# Reading a Helical Groove: Questions on an Endonuclease-Domain Binder

Start with a methionine. It sits on a helix of the target, an endonuclease domain-containing protein from Micrococcaceae, with an acidic residue one turn before it and a histidine one turn after.

Target: MSIEELTVVADHLLRIPRPDFEGRSEPHATREDLEEMLDRHKGTPGIRKARVAVDRSRVGADSAQETRLRLALEDAALPEPLLNTVRELGSGVVRQPDLSYPEQKVAVEYDGEGHSEAAQIVRDIAREEDFARAGWLLVRISKRHMENEARPAVAKVRSALRNRGWSPN

Starting binder, a 72-residue minibinder: SKYEILKMLRIVFGGGPNSDKAVKKEAKEYSSESKEDKKTKEVYDIFKNKDVDNWTKKDTFKVMDVIFELAD

The predicted pose of the binder on its target:
């Protein structure tokens, strides 16, 4: 398995389930559990890859593509985002973007397949308007943007961050 | 075998809707092999019989044990 694949697995094990929608209420594993398994496998083939993947793993990703996007942003030396963190946008509006950069007010969302239903399109427009009214830039990442090692996705997020005053050091 | 477990891991953790159904189907094709070691057979049984959301901590540790052996 590649480091990316191992990190996708680790993120899924660490994921906090949504108790209102899911049967279980706790993650499959804690970071302590992952560290314990690394210790048990000291000296085995692949332990170095497993260590890198666990070190790159985070709590909060809700899908493999969210993990892949985060890793691509990290590989491009972009800042670490917050994952699936609740954002109060004012006037009682609350949203939870897949990734967020509160310093720059940039939110990032992965939408693998486009939506064709009128109700979903209306909800997507309202979501964008809510972010815009609060001064946030919403970056939408499609399946196509994840092609070519996610280079188009990285370019979109980099552009948004730079427009909001981020610069590499 | 190692390849079949990797295939099932990719379905479970990289898949969309119905990944549990797809992985159970895949595991049934391989779970009858008598030459696999005990750890591998136990992981096949977990994939065959349980949705990921229903894994106990013990199930998760058995799968993790094999994952870290496959990290090579």
């Amino acid at each position: 398995m590649s480091i990316e694949e191992l990190t996708v697995v680790a993120d899924h094990l660490l994921r906090i389930p949504r108790p209102d929608f899911e049967g279980r209420s706790e993650p499959h594993a804690t970071r302590e559990d992952l560290e314990e398994m690394l210790d048990r496998h000291k000296g085995t083939p692949g332990i170095r890859k497993a260590r890198v993947a666990v070190d790159r793993s985070r709590v909060g990703a809700d899908s493999a593509q969210e993990t892949r996007l985060r890793l691509a942003l990290e590989d491009a030396a972009l800042p670490e985002p917050l994952l699936n963190t609740v954002r109060e946008l004012g006037s009682g509006v609350v949203r939870q973007p897949d990734l967020s950069y509160p310093e720059q007010k940039v939110a990032v969302e992965y939408d693998g397949e486009g939506h064709s239903e009128a109700a979903q399109i209306v909800r997507d427009i309202a979501r964008e308007e809510d972010f815009a009214r609060a001064g946030w830039l919403l970056v939408r990442i499609s399946k196509r943007h994840m092609e070519n090692e996610a280079r188009p996705a990285v370019a979109k997020v980099r552009s948004a961050l730079r427009n909001r005053g981020w610069s590499p050091n | 075998s190692k390849y079949e477990i990797l295939k099932m891991l990719r379905i479970v953790f990289g898949g969309g809707p119905n990944s549990d159904k797809a992985v159970k189907k895949e595991a049934k094709e391989y779970s009858s092999e008598s030459k696999e070691d005990k750890k591998t057979k136990e992981v096949y049984d977990i994939f065959k019989n349980k949705d990921v959301d229903n894994w106990t901590k013990k199930d998760t540790f058995k799968v993790m044990d094999v994952i870290f052996e496959l990290a090579d």

The methionine is M37, between D33 and H41. In the starting model, three binder side chains from helix 4 meet it: F61, M64 and F68. Nearby, binder K57 forms a salt bridge with target D33. Binder helix 1 lies along the target's first helix, and a binder loop at V52 and D53 reaches target H28, E22 and R24.

Structures and verdicts here are all computed; no binding was measured, and whether any design really binds is unknown. Each variant is compared with the running best, which changes only when a variant is predicted to be better.

## 1. F68->N

Kindly say what you would expect F68->N, on helix 4, to do to the strength of binding, if anything.

Result: It probably weakens it, by a wide margin. F68 lies against target M37, L38, H41 and A50. With N68 the model no longer places the complex reliably, so no new contacts can be read. A likely reason is polarity: a small amide replaces a large greasy ring. The start remains the running best.

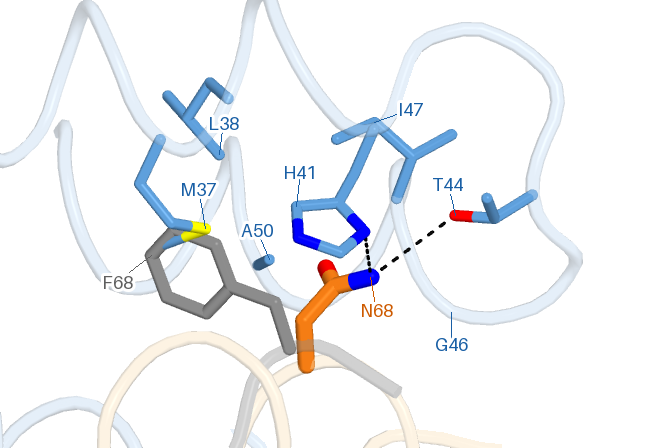
F68->N near target M37, L38, H41 and A50, with the old side chain gray, the new one orange and the target's residues blue. Only one of the repeated predictions is pictured each time, with dashes for its possible hydrogen bonds; only those that persist from model to model count as bonds in the text.

## 2. F68->Y / L70->K / A71->V

Does this triple replacement at the end of helix 4 and just beyond make the binder a better binder?

Result: No, a worse one, by prediction. In the running best, F68 fills the M37 region, L70 pairs backbone to backbone with target M1, and A71 touches target L6 and G46. The variant's pose is not trustworthy. Tyrosine's added hydroxyl may sit poorly among greasy neighbours, but three changes came together and none can be blamed alone.

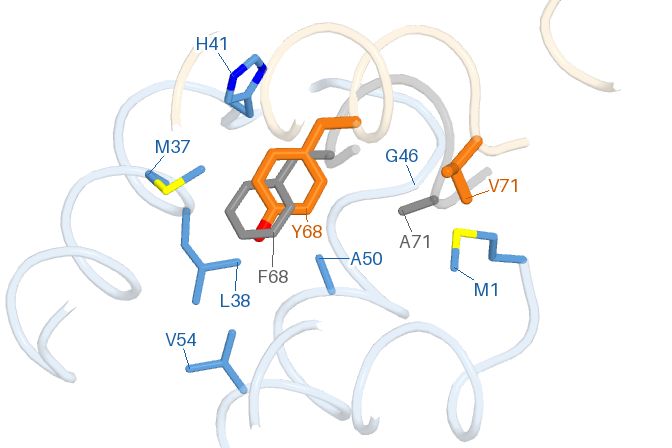
F68->Y and A71->V near target M1, M37, L38, H41 and G46.

## 3. G14->V / K57->H / F68->W

Characterise the effect of this trio on binding to the target.

Result: Unfavourable: predicted binding suffers badly. G14 only grazes target A64, while K57 holds its salt bridge with D33 and F68 its greasy patch. The new complex cannot be placed with confidence. Histidine is a less dependable positive charge than lysine, and tryptophan is bulkier than phenylalanine; either could contribute, and the trial does not separate them.

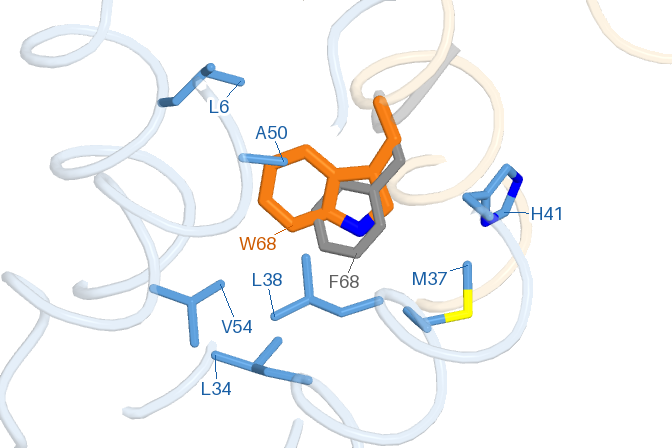
F68->W near target M37, L38, H41 and A50.

## 4. L9->M / K57->S

Answer with up, down, or flat: how does the L9->M / K57->S variant affect binding?

Result: Down, by prediction. L9, on helix 1, rests on target M1, and K57 pairs with D33. The model gives no dependable view of the replacements. Serine carries no charge to answer D33, which is a plausible reason, though L9->M may share the blame.

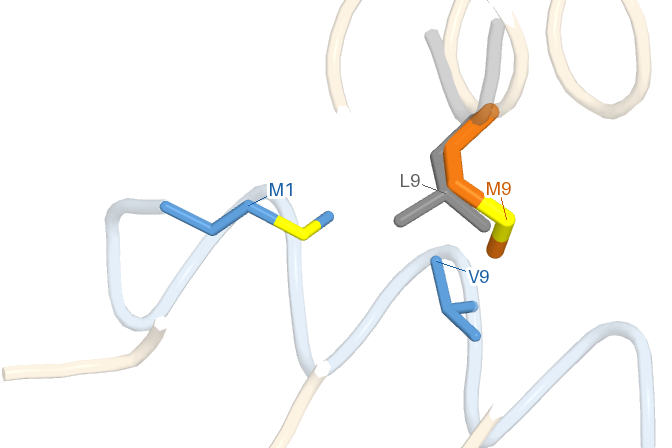
L9->M near target M1 and V9.

## 5. L70->E

The need is for a binder at least as good as the running best. Does L70->E clear that bar?

Result: Yes, it is predicted to match it, without surpassing it. L70's backbone pairing with target M1 disappears, and E70 has no steady contact of its own. Binder I67 now touches M1, while V52 loses its backbone hydrogen bond to H28. Gains and losses may roughly cancel. The running best is unchanged.

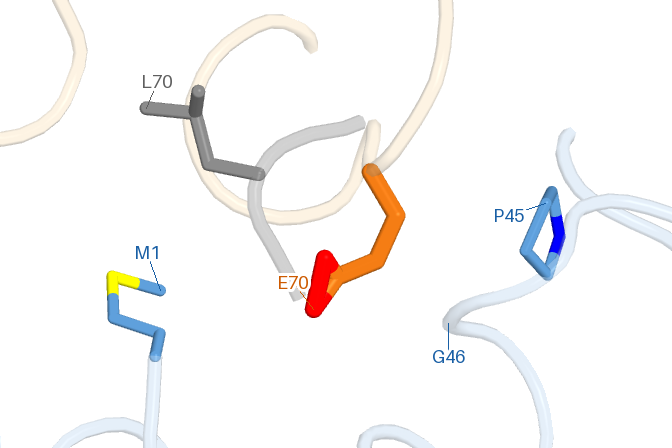
L70->E near target M1, P45 and G46.

## 6. D53->N / F61->W / M64->E

What would you expect this trio, one loop residue and two on helix 4, to do to the strength of binding?

Result: Probably weaken it, and greatly. D53 has a salt bridge with target R24 but sits near the like charge of E22. F61 lies on D33, M37 and R40; M64 lies on L13, L34 and M37. The variant has no reliable pose. A charged glutamate is a poor match for M64's greasy surroundings, though the trial cannot isolate it.

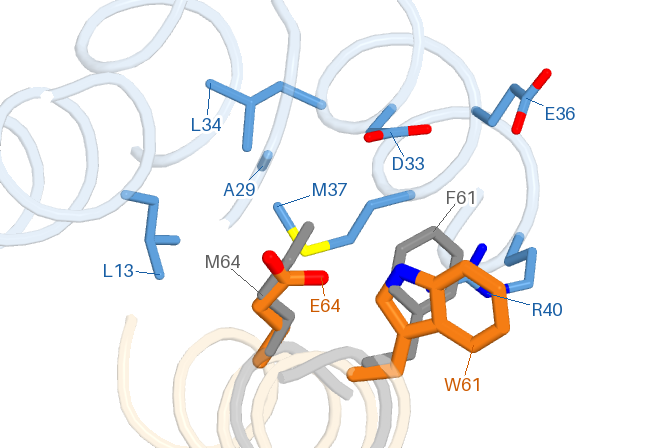
M64->E and F61->W near target L13, D33, L34, M37 and R40.

## 7. A71->V

Does A71->V, in the loop after helix 4, make this binder a better binder?

Result: Yes, it does, by prediction. A71 touches target L6 and G46. V71 keeps both, adds K49, and pairs backbone to backbone with G46; binder E69 also meets H41. The larger greasy side chain probably covers more of the surface. A71->V is carried forward in a new running best.

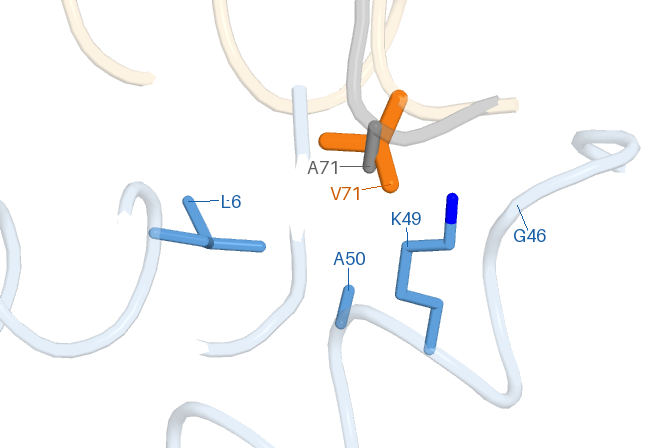
A71->V near target L6, G46, K49 and A50.

## 8. V52->F / E69->L

Characterise the effect of V52->F / E69->L on binding to the target.

Result: Unfavourable: binding is predicted to suffer severely. V52 touches H28 and hydrogen-bonds to it through its backbone, while E69 lies on H41. The variant's placement is too uncertain to show what replaces them. Phenylalanine's extra bulk may be awkward here, but E69->L is an equally open suspect.

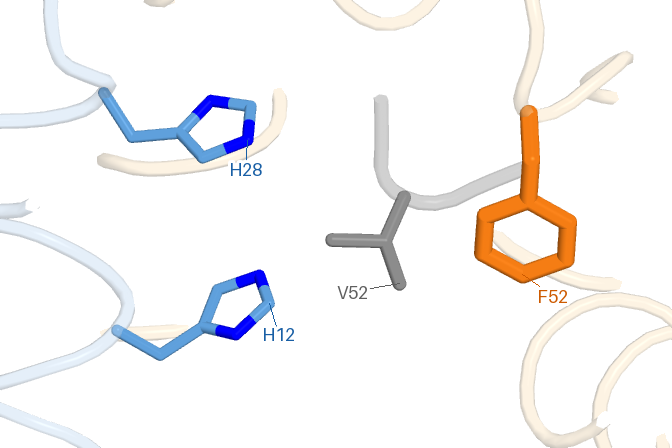
V52->F near target H12 and H28, with the variant laid onto the earlier design's pose.

## 9. L6->F / V52->I

Up, down, or flat: how does the L6->F / V52->I variant affect binding?

Result: Up, by prediction. F6, on helix 1, still rests on target M1, as L6 did. I52 keeps its contact and backbone hydrogen bond with H28 and adds H12. E69 loses H41. Isoleucine's slightly larger greasy side chain may help, but the pair shares the credit. Both replacements join the running best.

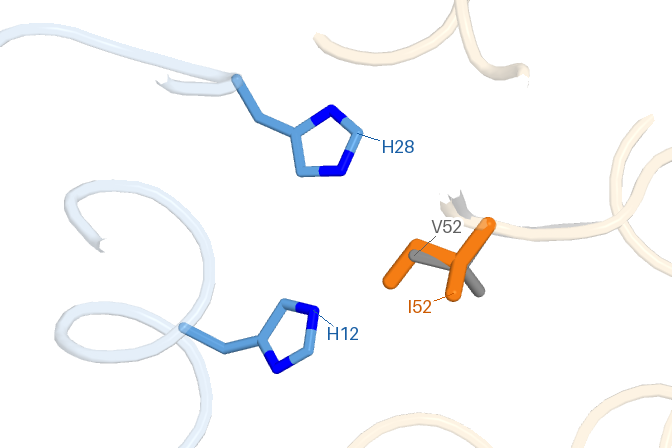
V52->I near target H12 and H28.

## 10. L9->V / D53->N / D72->N

Against the running best, does this trio hold its own?

Result: No, it is predicted to fall short. V9 still touches target M1. N53 lies on E22 but no longer has D53's salt bridge with R24. N72 gains a backbone hydrogen bond to K49, where D72 only grazed P45, G46 and K49. The lost charge pairing may matter, but the three effects are tangled.

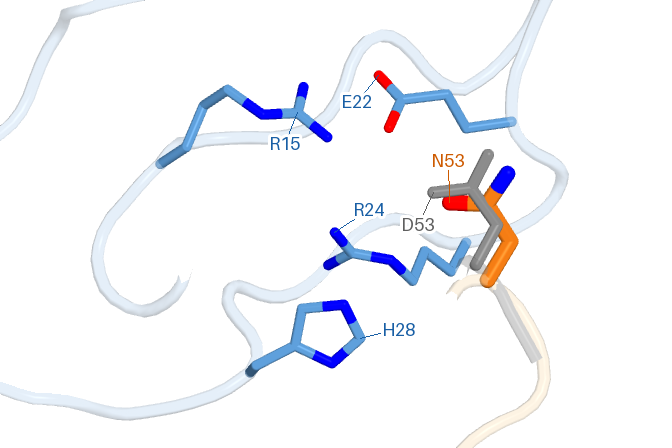
D53->N near target R15, E22, R24 and H28.

## 11. R10->K / I52->F / D53->N

What would you expect R10->K / I52->F / D53->N to do to the strength of binding, if anything?

Result: Probably nothing. K10 keeps the salt bridge with target E5, and F52 keeps I52's contacts with H12 and H28, including the backbone hydrogen bond. N53 gives up the salt bridge with R24 but hydrogen-bonds to R24 and, through its side chain, to E22's backbone. The preserved charge at position 10 may help explain the level outcome. The running best stays.

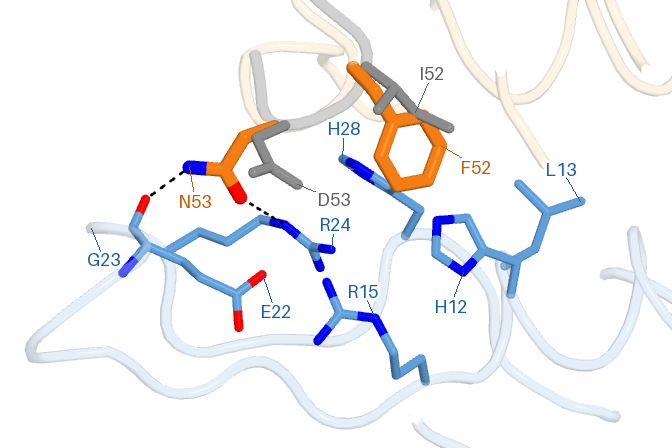
D53->N and I52->F near target H12, E22, R24 and H28.

## 12. D65->S

Does D65->S, on helix 4, make this binder a better binder?

Result: No, a worse one, by prediction. Both residues hydrogen-bond to target H41 through backbone and side chain alike, so the listed contacts do not explain the drop. Serine does lack aspartate's negative charge, which is one possible reason.

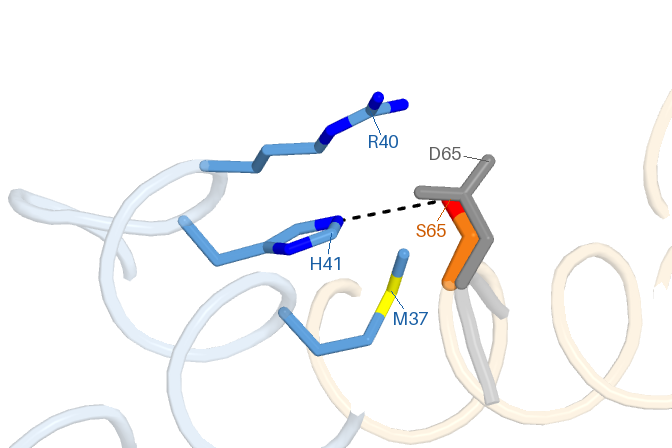
D65->S near target M37, R40 and H41.

## 13. R10->M / D53->E

Characterise the effect of R10->M / D53->E on binding to the target.

Result: Unfavourable: predicted binding suffers. M10 still touches target E5 but cannot form R10's salt bridge. E53 merely skims R24 and H28, losing D53's salt bridge with R24. Missing charge pairs are a reasonable explanation, though the two positions cannot be ranked.

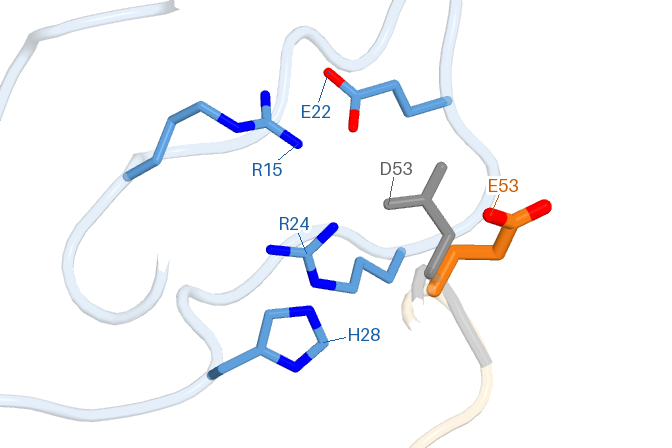
D53->E near target R15, E22, R24 and H28.

## 14. R10->F / V71->F

Up, down, or flat for R10->F / V71->F?

Result: Down, and steeply, by prediction. F10 swaps the E5 salt bridge for target V8 and V9. F71 keeps V71's contacts and adds M1, S2 and I3. Binder F6 gains E5 and V9, and F61 gains E36, yet L9 loses M1 and I52 loses H12 and its backbone bond to H28. Perhaps the added bulk disturbs the fit; more contact clearly does not guarantee a better prediction.

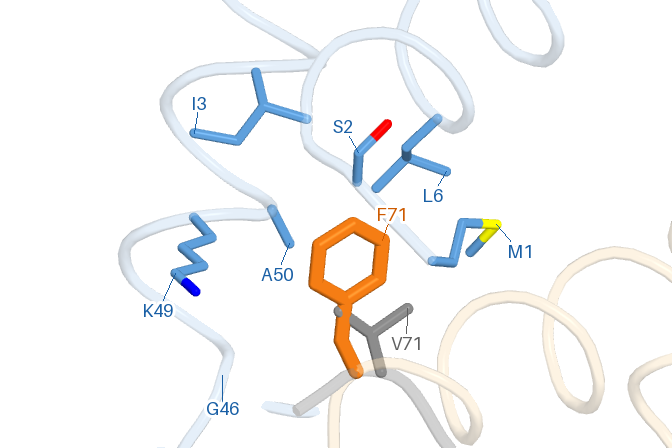
V71->F near target M1, S2, I3, L6, G46 and K49.

## 15. F61->Y / F68->H

Does the F61->Y / F68->H variant at least equal the running best?

Result: No, it is predicted to fall far short. F61 rests on M37, and F68 on M37, L38, H41 and A50. The altered complex has no settled pose. Both new side chains are more polar than phenylalanine, a likely handicap in a greasy patch, but their shares are unknown.

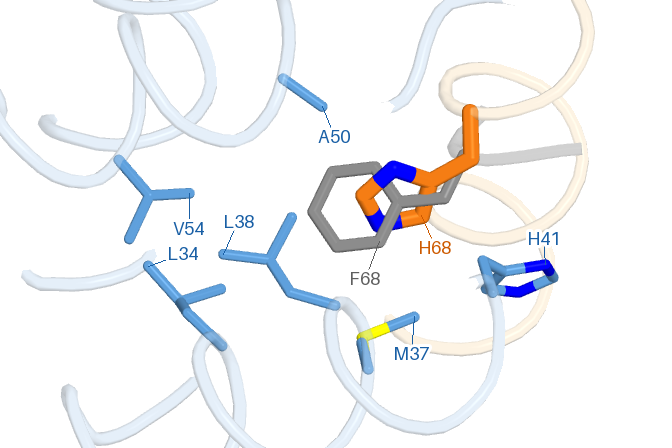
F68->H near target L34, M37, L38, H41 and A50.

## 16. F13->Y / F61->L / D72->E

What would you expect this trio to do to the strength of binding?

Result: Probably weaken it, by a large amount. On helix 1, Y13 keeps target V9 and H12 but loses L13. L61 only brushes M37, where F61 rested firmly. E72 gains a backbone hydrogen bond to K49. Loss of greasy contact is the likelier reason, spread over two positions.

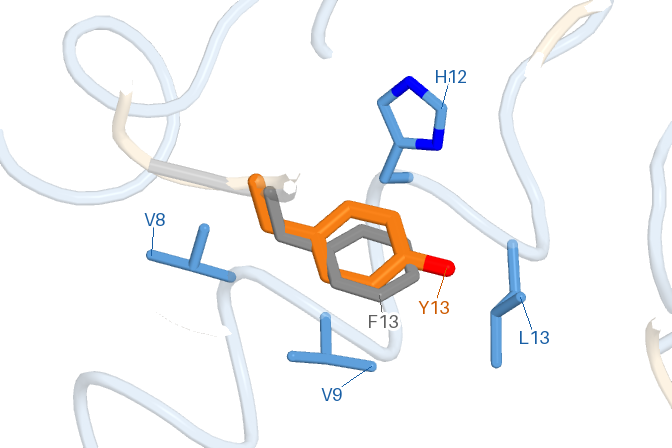
F13->Y near target V8, V9, H12 and L13.

## 17. L9->V / E26->L / D53->N

Does L9->V / E26->L / D53->N make this binder a better binder?

Result: Yes, it does, by prediction. V9 still touches target M1. N53 trades the salt bridge for hydrogen bonds to R24, from backbone and side chain, and one from its side chain to E22's backbone. T60 gains L13 and M64 gains V9, while I52 loses its packing on H28 and V71 loses K49. Neutral asparagine may ease the repulsion from E22. L26, on helix 2, has no steady target contact, as E26 had none, so its part is unexplained. All three replacements are carried forward.

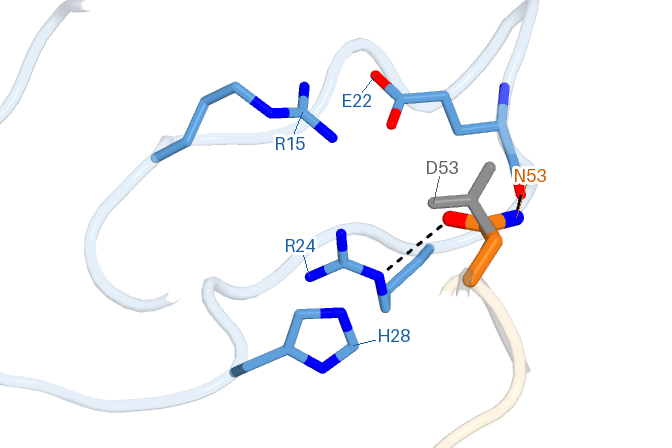
D53->N near target R15, E22, R24 and H28.

## The overall best

The variant from trial 17 is the overall best, predicted to be far better than the start. It carries L6->F, L9->V, E26->L, V52->I, D53->N and A71->V.

Final binder: SKYEIFKMVRIVFGGGPNSDKAVKKLAKEYSSESKEDKKTKEVYDIFKNKDINNWTKKDTFKVMDVIFELVD

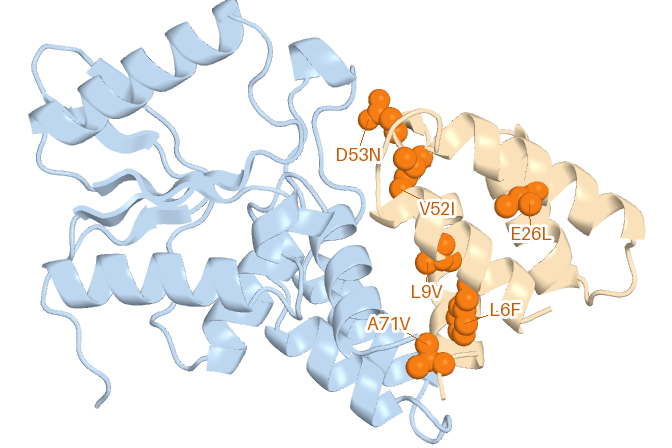
The whole final complex, with the target pale blue, the binder pale orange and the side chains that differ from the start as orange spheres.

## What this target wants from a binder

The predictions favor a greasy core on helix 4. Keep phenylalanine at 68, against target M37, L38, H41 and A50: asparagine alone fails badly, and tyrosine, tryptophan and histidine all appear in losing combinations. Phenylalanine at 61 and methionine at 64 also look worth keeping, as does phenylalanine at 13 on helix 1, though their replacements were never tested alone.

Around that core, match charge. A positive residue at 10 suits target E5: lysine is tolerated in a level trio, while methionine and phenylalanine occur in losing pairs. Lysine at 57 suits D33, with the same caution about shared blame. Aspartate at 65 is favored over serine beside H41.

At the edges, valine at 71 is the clearest single gain, and phenylalanine there brings no evident benefit. Isoleucine at 52 and phenylalanine at 6 improved the prediction together. Asparagine at 53 can serve E22 and R24, but its record depends on its companions: with L9->V it loses beside D72->N and wins beside E26->L.

Avoid, then, polar replacements in the M37 patch, loss of the positive charges facing E5 and D33, and bulk added merely to collect contacts.